Q: The target is a 4Fe-4S ferredoxin-type domain-containing protein.

Target sequence: MPRIEVDEKRCKACELCIVACPYEVIELANHFSPLGFHPACMVKPEACTGCMLCAFVCPDVAIEVYK

Starting minibinder: GIETYKNVPVTIEERDEDGNIIRTYDRTIKDLTFDLDGEDGRVARREEFRDPDGDIVYAAFRLLSDDTARLNAFKFDEDKSKYEYIDSDIVTLQ

Structure prediction before any mutation:
């Protein structure tokens, strides 16, 4: 089942992945990361298709996509 | 809208854990096309970069301005069933 993992040590909450996801899988989490940001996370994991769009746009390369 | 950029020189550098370059992928992309009205409007995906063993490098270009795009490059790891990051850079468009 496709899914993503977001590296909280790299994610700086720029929200580009949220804009890029066509199925609204991703939002900012309510907790703070070690960097002091609300990291991106999956809020609708069942809708993830593994399309890579989020990973493609991430300027901090914080997103890993599993097939 | 369709935006096409001609003869885009691209270098992708794959590095090991210590930061040493283990592979370099050089290619001039003849036509780099962005479909601004598409689902991923400002992202062009290219799969013609290959290592000597034939492994595909998945390259994504996100249009930033009239003359720049951000490149993120990945390879698929069969054992882990995931796309592994290998490079990111800013590419000049003409």

All structures and outcomes here come from computational prediction, not from binding measurements.

The first variant is V43T+R45N. Both original residues sit on binder strand 5 and lie against target F56. What happens?

A: Predicted affinity is essentially unchanged, so the starting design remains the current lead. T43 only grazes target V57, N45 has no lasting contact, and binder R62 loses its packing against V57. The original contacts seem dispensable.

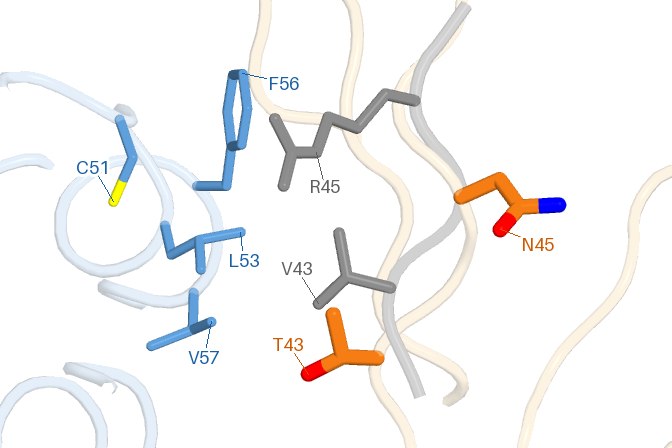
V43T+R45N near target F56 and V57, with old side chains in gray, new ones in orange and target residues in blue. Only one of the repeated predictions is pictured each time, with dashes for its possible hydrogen bonds; the description keeps to bonds found in a majority of the models.

Q: What about D40R+A44L? Binder D40, in a loop, touches target L53, while A44 on strand 5 makes no regular contact.

A: This variant is predicted to bind better and becomes the current lead, so both substitutions carry forward. R40 hydrogen-bonds to the backbone of target V19 and C21 and rests against A20 and P22, while L44 reaches target V57. Arginine's long reach and leucine's added nonpolar surface could each contribute.

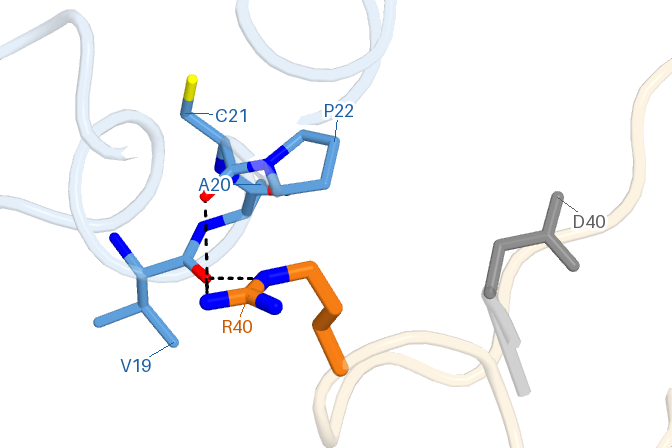
D40R beside target V19, A20, C21 and P22, with the old binder overlaid on the new pose.

Q: Binder R62 on strand 6 meets target V57, and F76 on strand 7 meets target K67. How does R62G+F76G fare?

A: Predicted affinity falls sharply, and no reliable bound arrangement emerges. Glycine removes both packing side chains and may also loosen the strands.

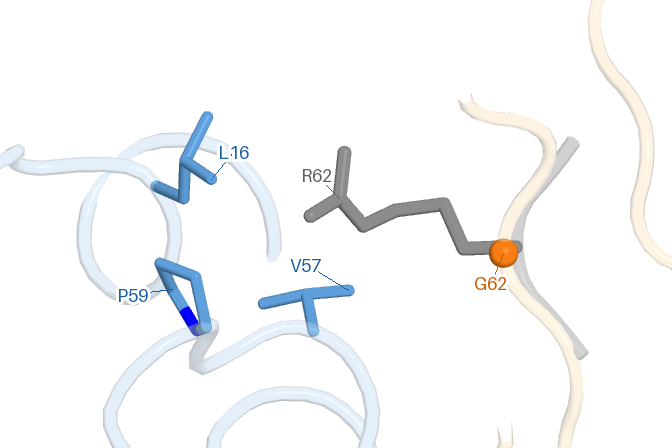
R62G overlaid on the earlier pose, near target L16, V57 and P59.

Q: K82L+Y83Q changes binder strand 8. K82 forms a salt bridge with target E64 and touches Y66. Y83 lies against target M52 and shares a backbone hydrogen bond with target V65. What is the result?

A: The pair is predicted to be very damaging, leaving the binder's placement uncertain. Losing the charge pair, the aromatic ring or both could be responsible.

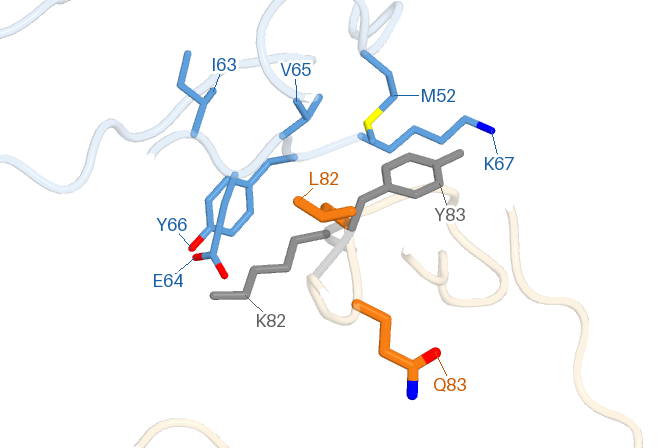
K82L+Y83Q overlaid on the earlier pose, near target M52, E64, V65 and Y66.

Q: And A60V+Y83M? Binder A60 on strand 6 touches target F56, while Y83 sits against target M52.

A: It is far inferior by the score. V60 still touches F56, and M83 keeps the contacts with target M52 and V65. Binder R62 gains a hydrogen bond to the target V57 backbone, but binder N72 loses its bonds to target A55 and F56 and its packing on F56. Either substitution might disturb the fit against this helix.

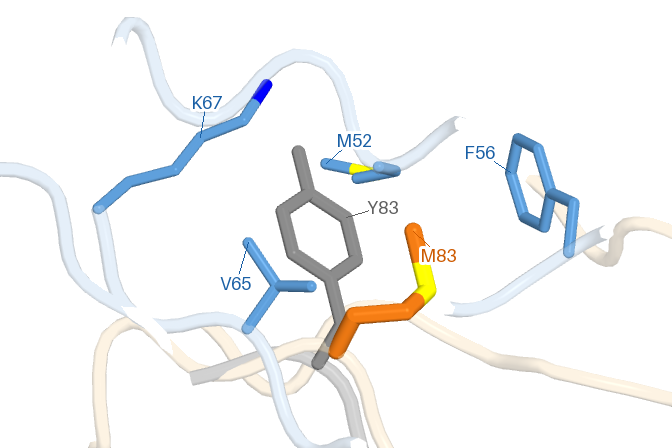
Y83M among target M52, F56, V65 and K67.

Q: Binder R40 bonds to the backbone of target V19 and C21, and S81 on strand 8 pairs backbone to backbone with target K67. What does R40E+S81G do?

A: Predicted affinity falls. G81 keeps the pairing, but E40 has no stable contact, and binder N72 loses its bond to target A55 and its packing on F56. Glutamate cannot donate arginine's hydrogen bonds, which is a plausible cause, though glycine's flexibility may also matter.

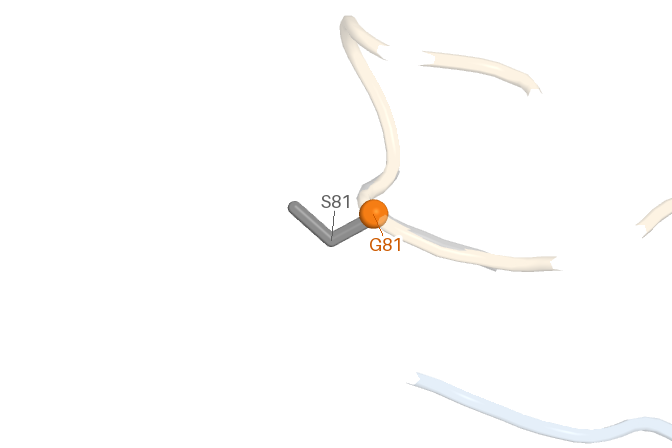
S81G, with no target residue near enough to be drawn.

Q: Binder N72, on strand 7, hydrogen-bonds to the backbone of target A55, F56 and C58. What comes of N72W+Y83I, which also replaces the ring against target M52?

A: The variant is predicted to bind much worse and has no dependable pose. Tryptophan probably cannot reproduce asparagine's compact hydrogen bonding, but its effect cannot be separated from that of Y83I.

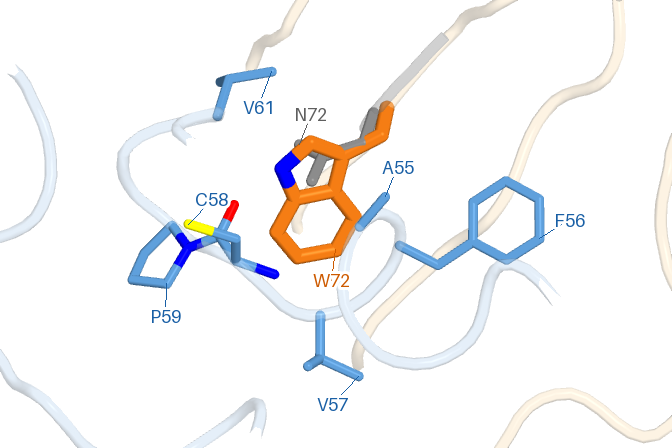
N72W overlaid on the earlier pose, near target A55, F56 and C58.

Q: How about R62V+K82Y, where binder R62 touches target V57 and K82 engages target E64 and Y66?

A: There is a large fall in predicted affinity, and the complex is too uncertain for its contacts to be read. Valine has less reach than arginine and tyrosine cannot form the salt bridge, so either may be costly.

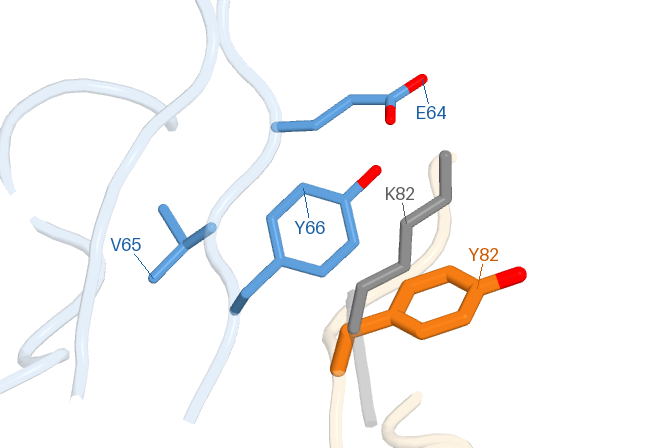
K82Y beside target E64, V65 and Y66.

Q: Binder T11 on strand 2 has no regular target contact, and Y85 on strand 8 leans on target V61. What is the effect of T11H+Y85N?

A: It is predicted to be tolerated, with no clear gain, so the current lead stays. H11 makes no lasting contact, and N85 still touches V61, suggesting that the ring is optional. Binder R70 gains a bond to the target P59 backbone, while N72 gives up its bond to target A55 and its packing on F56.

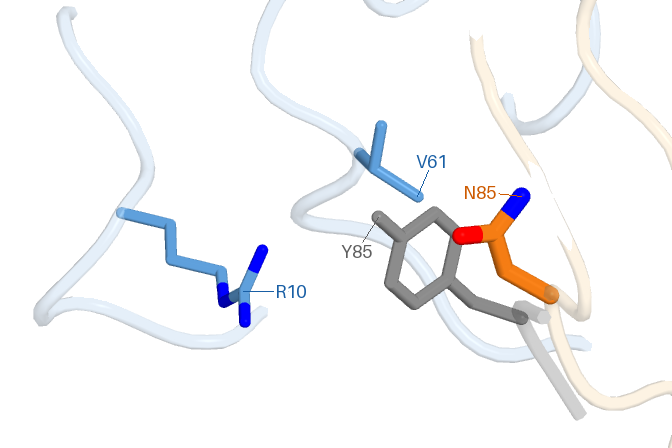
Y85N near target R10 and V61.

Q: F76W+Y85I replaces the binder rings that touch target K67 and V61, respectively. How does it compare?

A: By the score it is far inferior, and no trustworthy pose is found. Since position 85 accepts asparagine, suspicion falls on tryptophan's bulk at 76, although branched isoleucine could cause its own trouble.

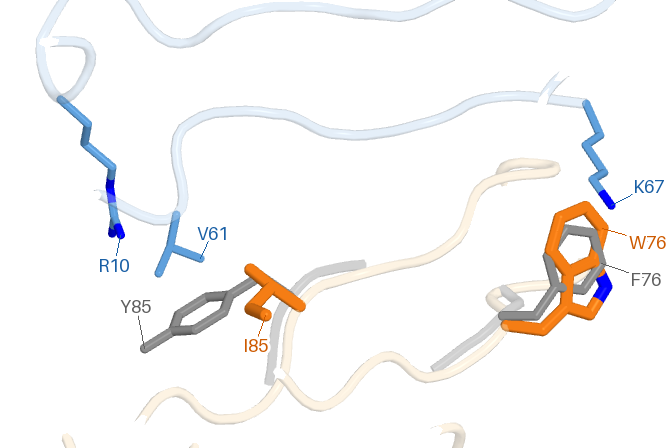
F76W+Y85I near target R10, V61 and K67.

Q: What about S81M+Y83F? Binder S81 and Y83 pair with the backbone of target K67 and V65, and Y83 also touches target M52.

A: These substitutions are predicted to be highly damaging, with no clear binding geometry. Phenylalanine keeps the ring, so the missing hydroxyl or the larger side chain at 81 may be responsible.

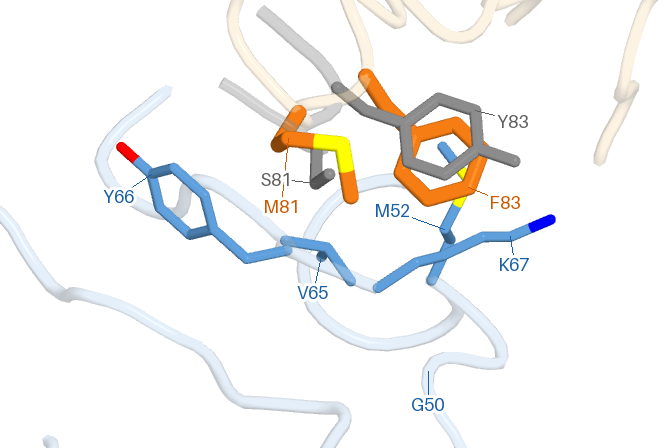
S81M+Y83F near target M52, V65, Y66 and K67.

Q: In a binder loop, G41 has no consistent contact and R42 rests on target L16. What happens with G41S+R42E?

A: This one is predicted to bind worse. S41 finds no partner, E42 only brushes L16, and binder Y58 now meets target F56. The loop may need glycine's conformational freedom, but the contacts do not settle the cause.

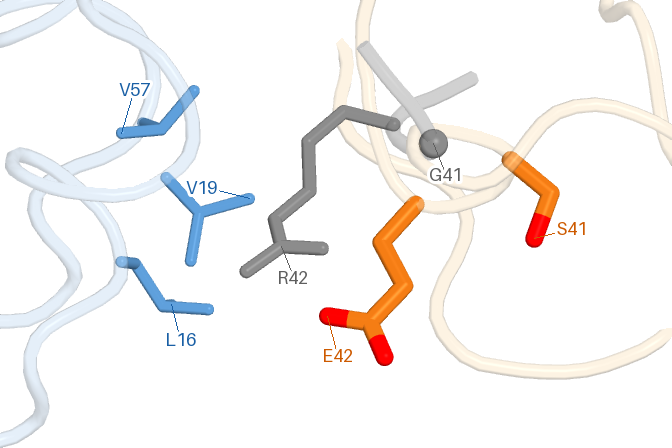
G41S+R42E near target L16, V19 and V57.

Q: R40M+K82E alters binder R40, which bonds to target V19 and C21, and K82, the partner of target E64. What is predicted?

A: Predicted affinity drops steeply, and the binder cannot be placed reliably. Methionine lacks arginine's hydrogen-bond donors, and E82 would probably repel target E64.

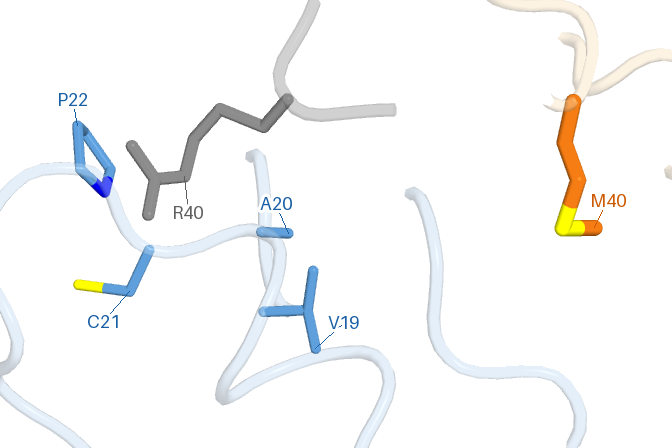
R40M overlaid on the earlier pose, beside target V19, A20, C21 and P22.

Q: And E39Y+Y83Q? Binder loop residue E39 has no lasting contact, whereas Y83 meets target M52 and V65.

A: It is predicted to bind far worse, without a convincing pose. Both variants containing Y83Q fare badly, which points toward the tyrosine, though neither isolates it.

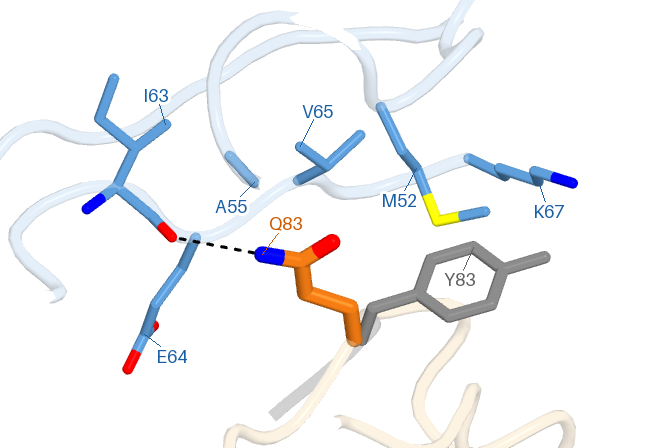
Y83Q near target M52, A55 and V65.

Q: On binder strand 8, S81 pairs with target K67 and E84 just grazes target E64. What does S81T+E84L give?

A: It is about level by the score, and the current lead is kept. T81 preserves the backbone bond, and L84 makes no persistent contact. Threonine suits strands, which may explain why it is accommodated.

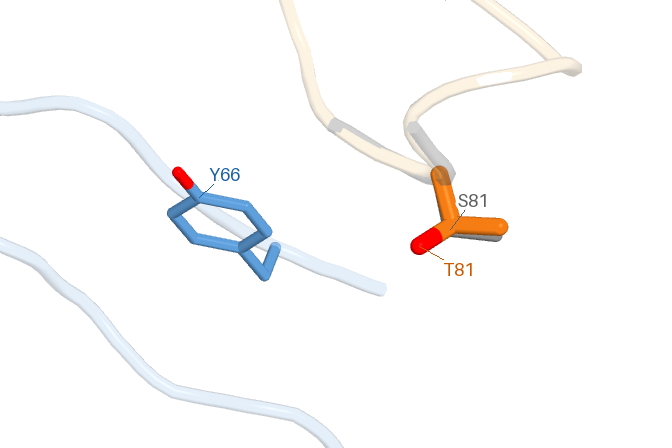
S81T beside target Y66.

Q: Binder R70 on strand 7 lies against target P59, as Y83 does against target M52. How does R70M+Y83W do?

A: The combination is predicted to be damaging. W83 retains the contacts with target M52 and V65, but M70 lets go of P59. Binder Y58 picks up target F56, while N72 loses its packing there and its bonds to target A55 and F56. The larger ring may shift the interface, or the lost proline contact may matter.

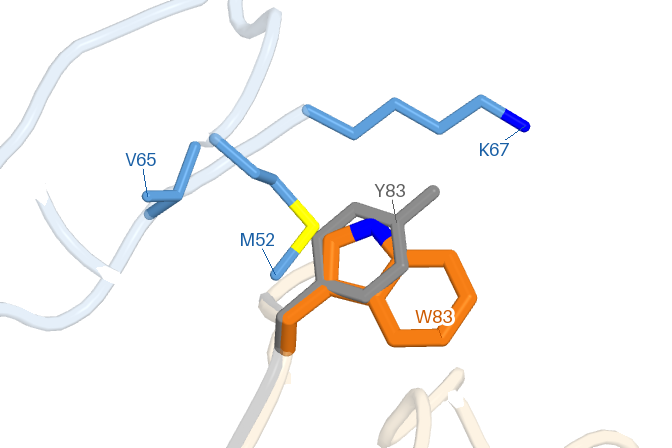
Y83W near target M52, V65 and K67.

Q: What about R42E+A60G, where binder R42 touches target L16 and A60 touches target F56?

A: Predicted affinity rises, and both substitutions join the current lead. E42 rests against L16, G60 only skims F56, and binder R70 gains a hydrogen bond to the target P59 backbone. Removing the methyl group may give F56 room. R42E also occurs in the inferior G41S+R42E variant, so its companion substitution probably makes the difference.

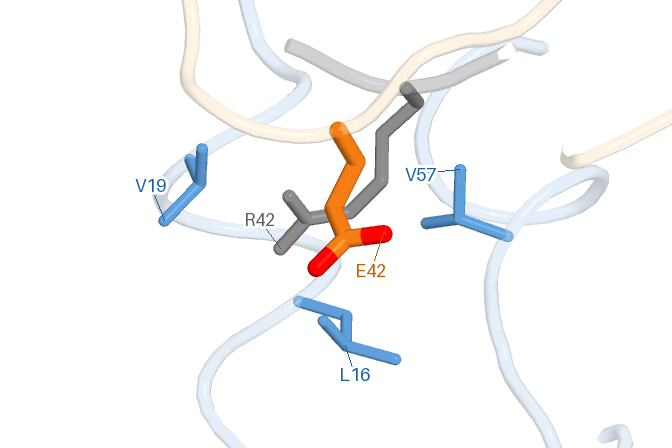
R42E near target L16, V19 and V57.

Q: Binder R70 now both touches and hydrogen-bonds to target P59, while E84 has no regular contact. What follows from R70H+E84R?

A: The variant is superior by the score and becomes the current lead. H70 stays against P59 without the hydrogen bond, and R84 lightly touches target E64. A ring may suit the proline surface, and a positive charge may be favorable near E64, but neither substitution can be credited alone.

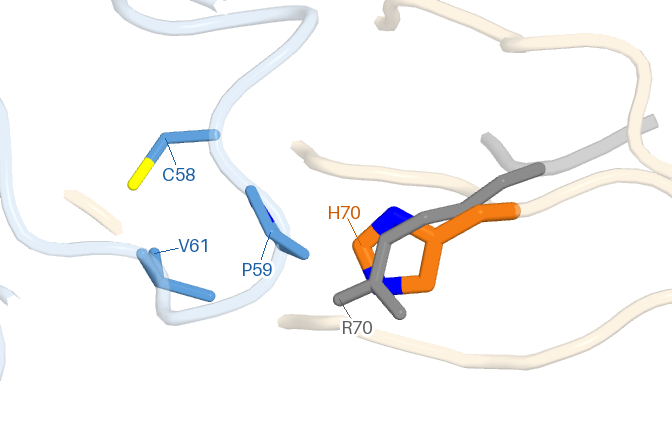
R70H beside target C58, P59 and V61.

Q: Which design is best overall?

A: The one carrying D40R+R42E+A44L+A60G+R70H+E84R. It is predicted to bind far better than the starting design, and its interface is modelled with confidence.

Its sequence: GIETYKNVPVTIEERDEDGNIIRTYDRTIKDLTFDLDGERGEVLRREEFRDPDGDIVYAGFRLLSDDTAHLNAFKFDEDKSKYRYIDSDIVTLQ

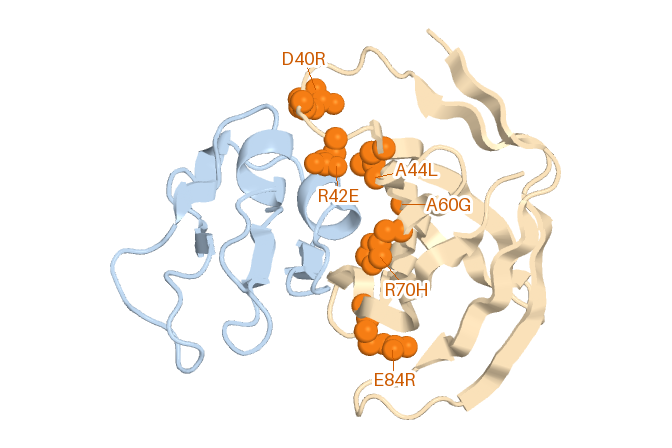
The final complex, with the target in pale blue, the binder in pale orange and side chains that differ from the start as orange spheres.

Q: What does this target want from a binder?

A: The predictions favor nonpolar packing around target M52, A55, F56 and V57, supplied by binder L44, F74 and Y83. Around that patch they favor side chains that donate hydrogen bonds to the target backbone. In the final model, binder N72 bonds to target A55, F56 and C58, R40 to target A20, R46 to target C51, and R62 to target V57.

They also favor pairing binder strand 8 with the target backbone at V65 and K67, supported by tyrosine at binder position 83, lysine at 82 opposite target E64, and nearby F76 against target K67. The best design has glycine at 60, histidine at 70 and a positive charge at 84. Binder positions 43, 45 and 85 appear to accept smaller polar residues, and 81 accepts threonine.

The predictions disfavor variants that replace binder R40, G41, R62, N72, F76, K82 or Y83, or that enlarge position 60. Because the substitutions come in pairs, each preference at a single position remains an inference.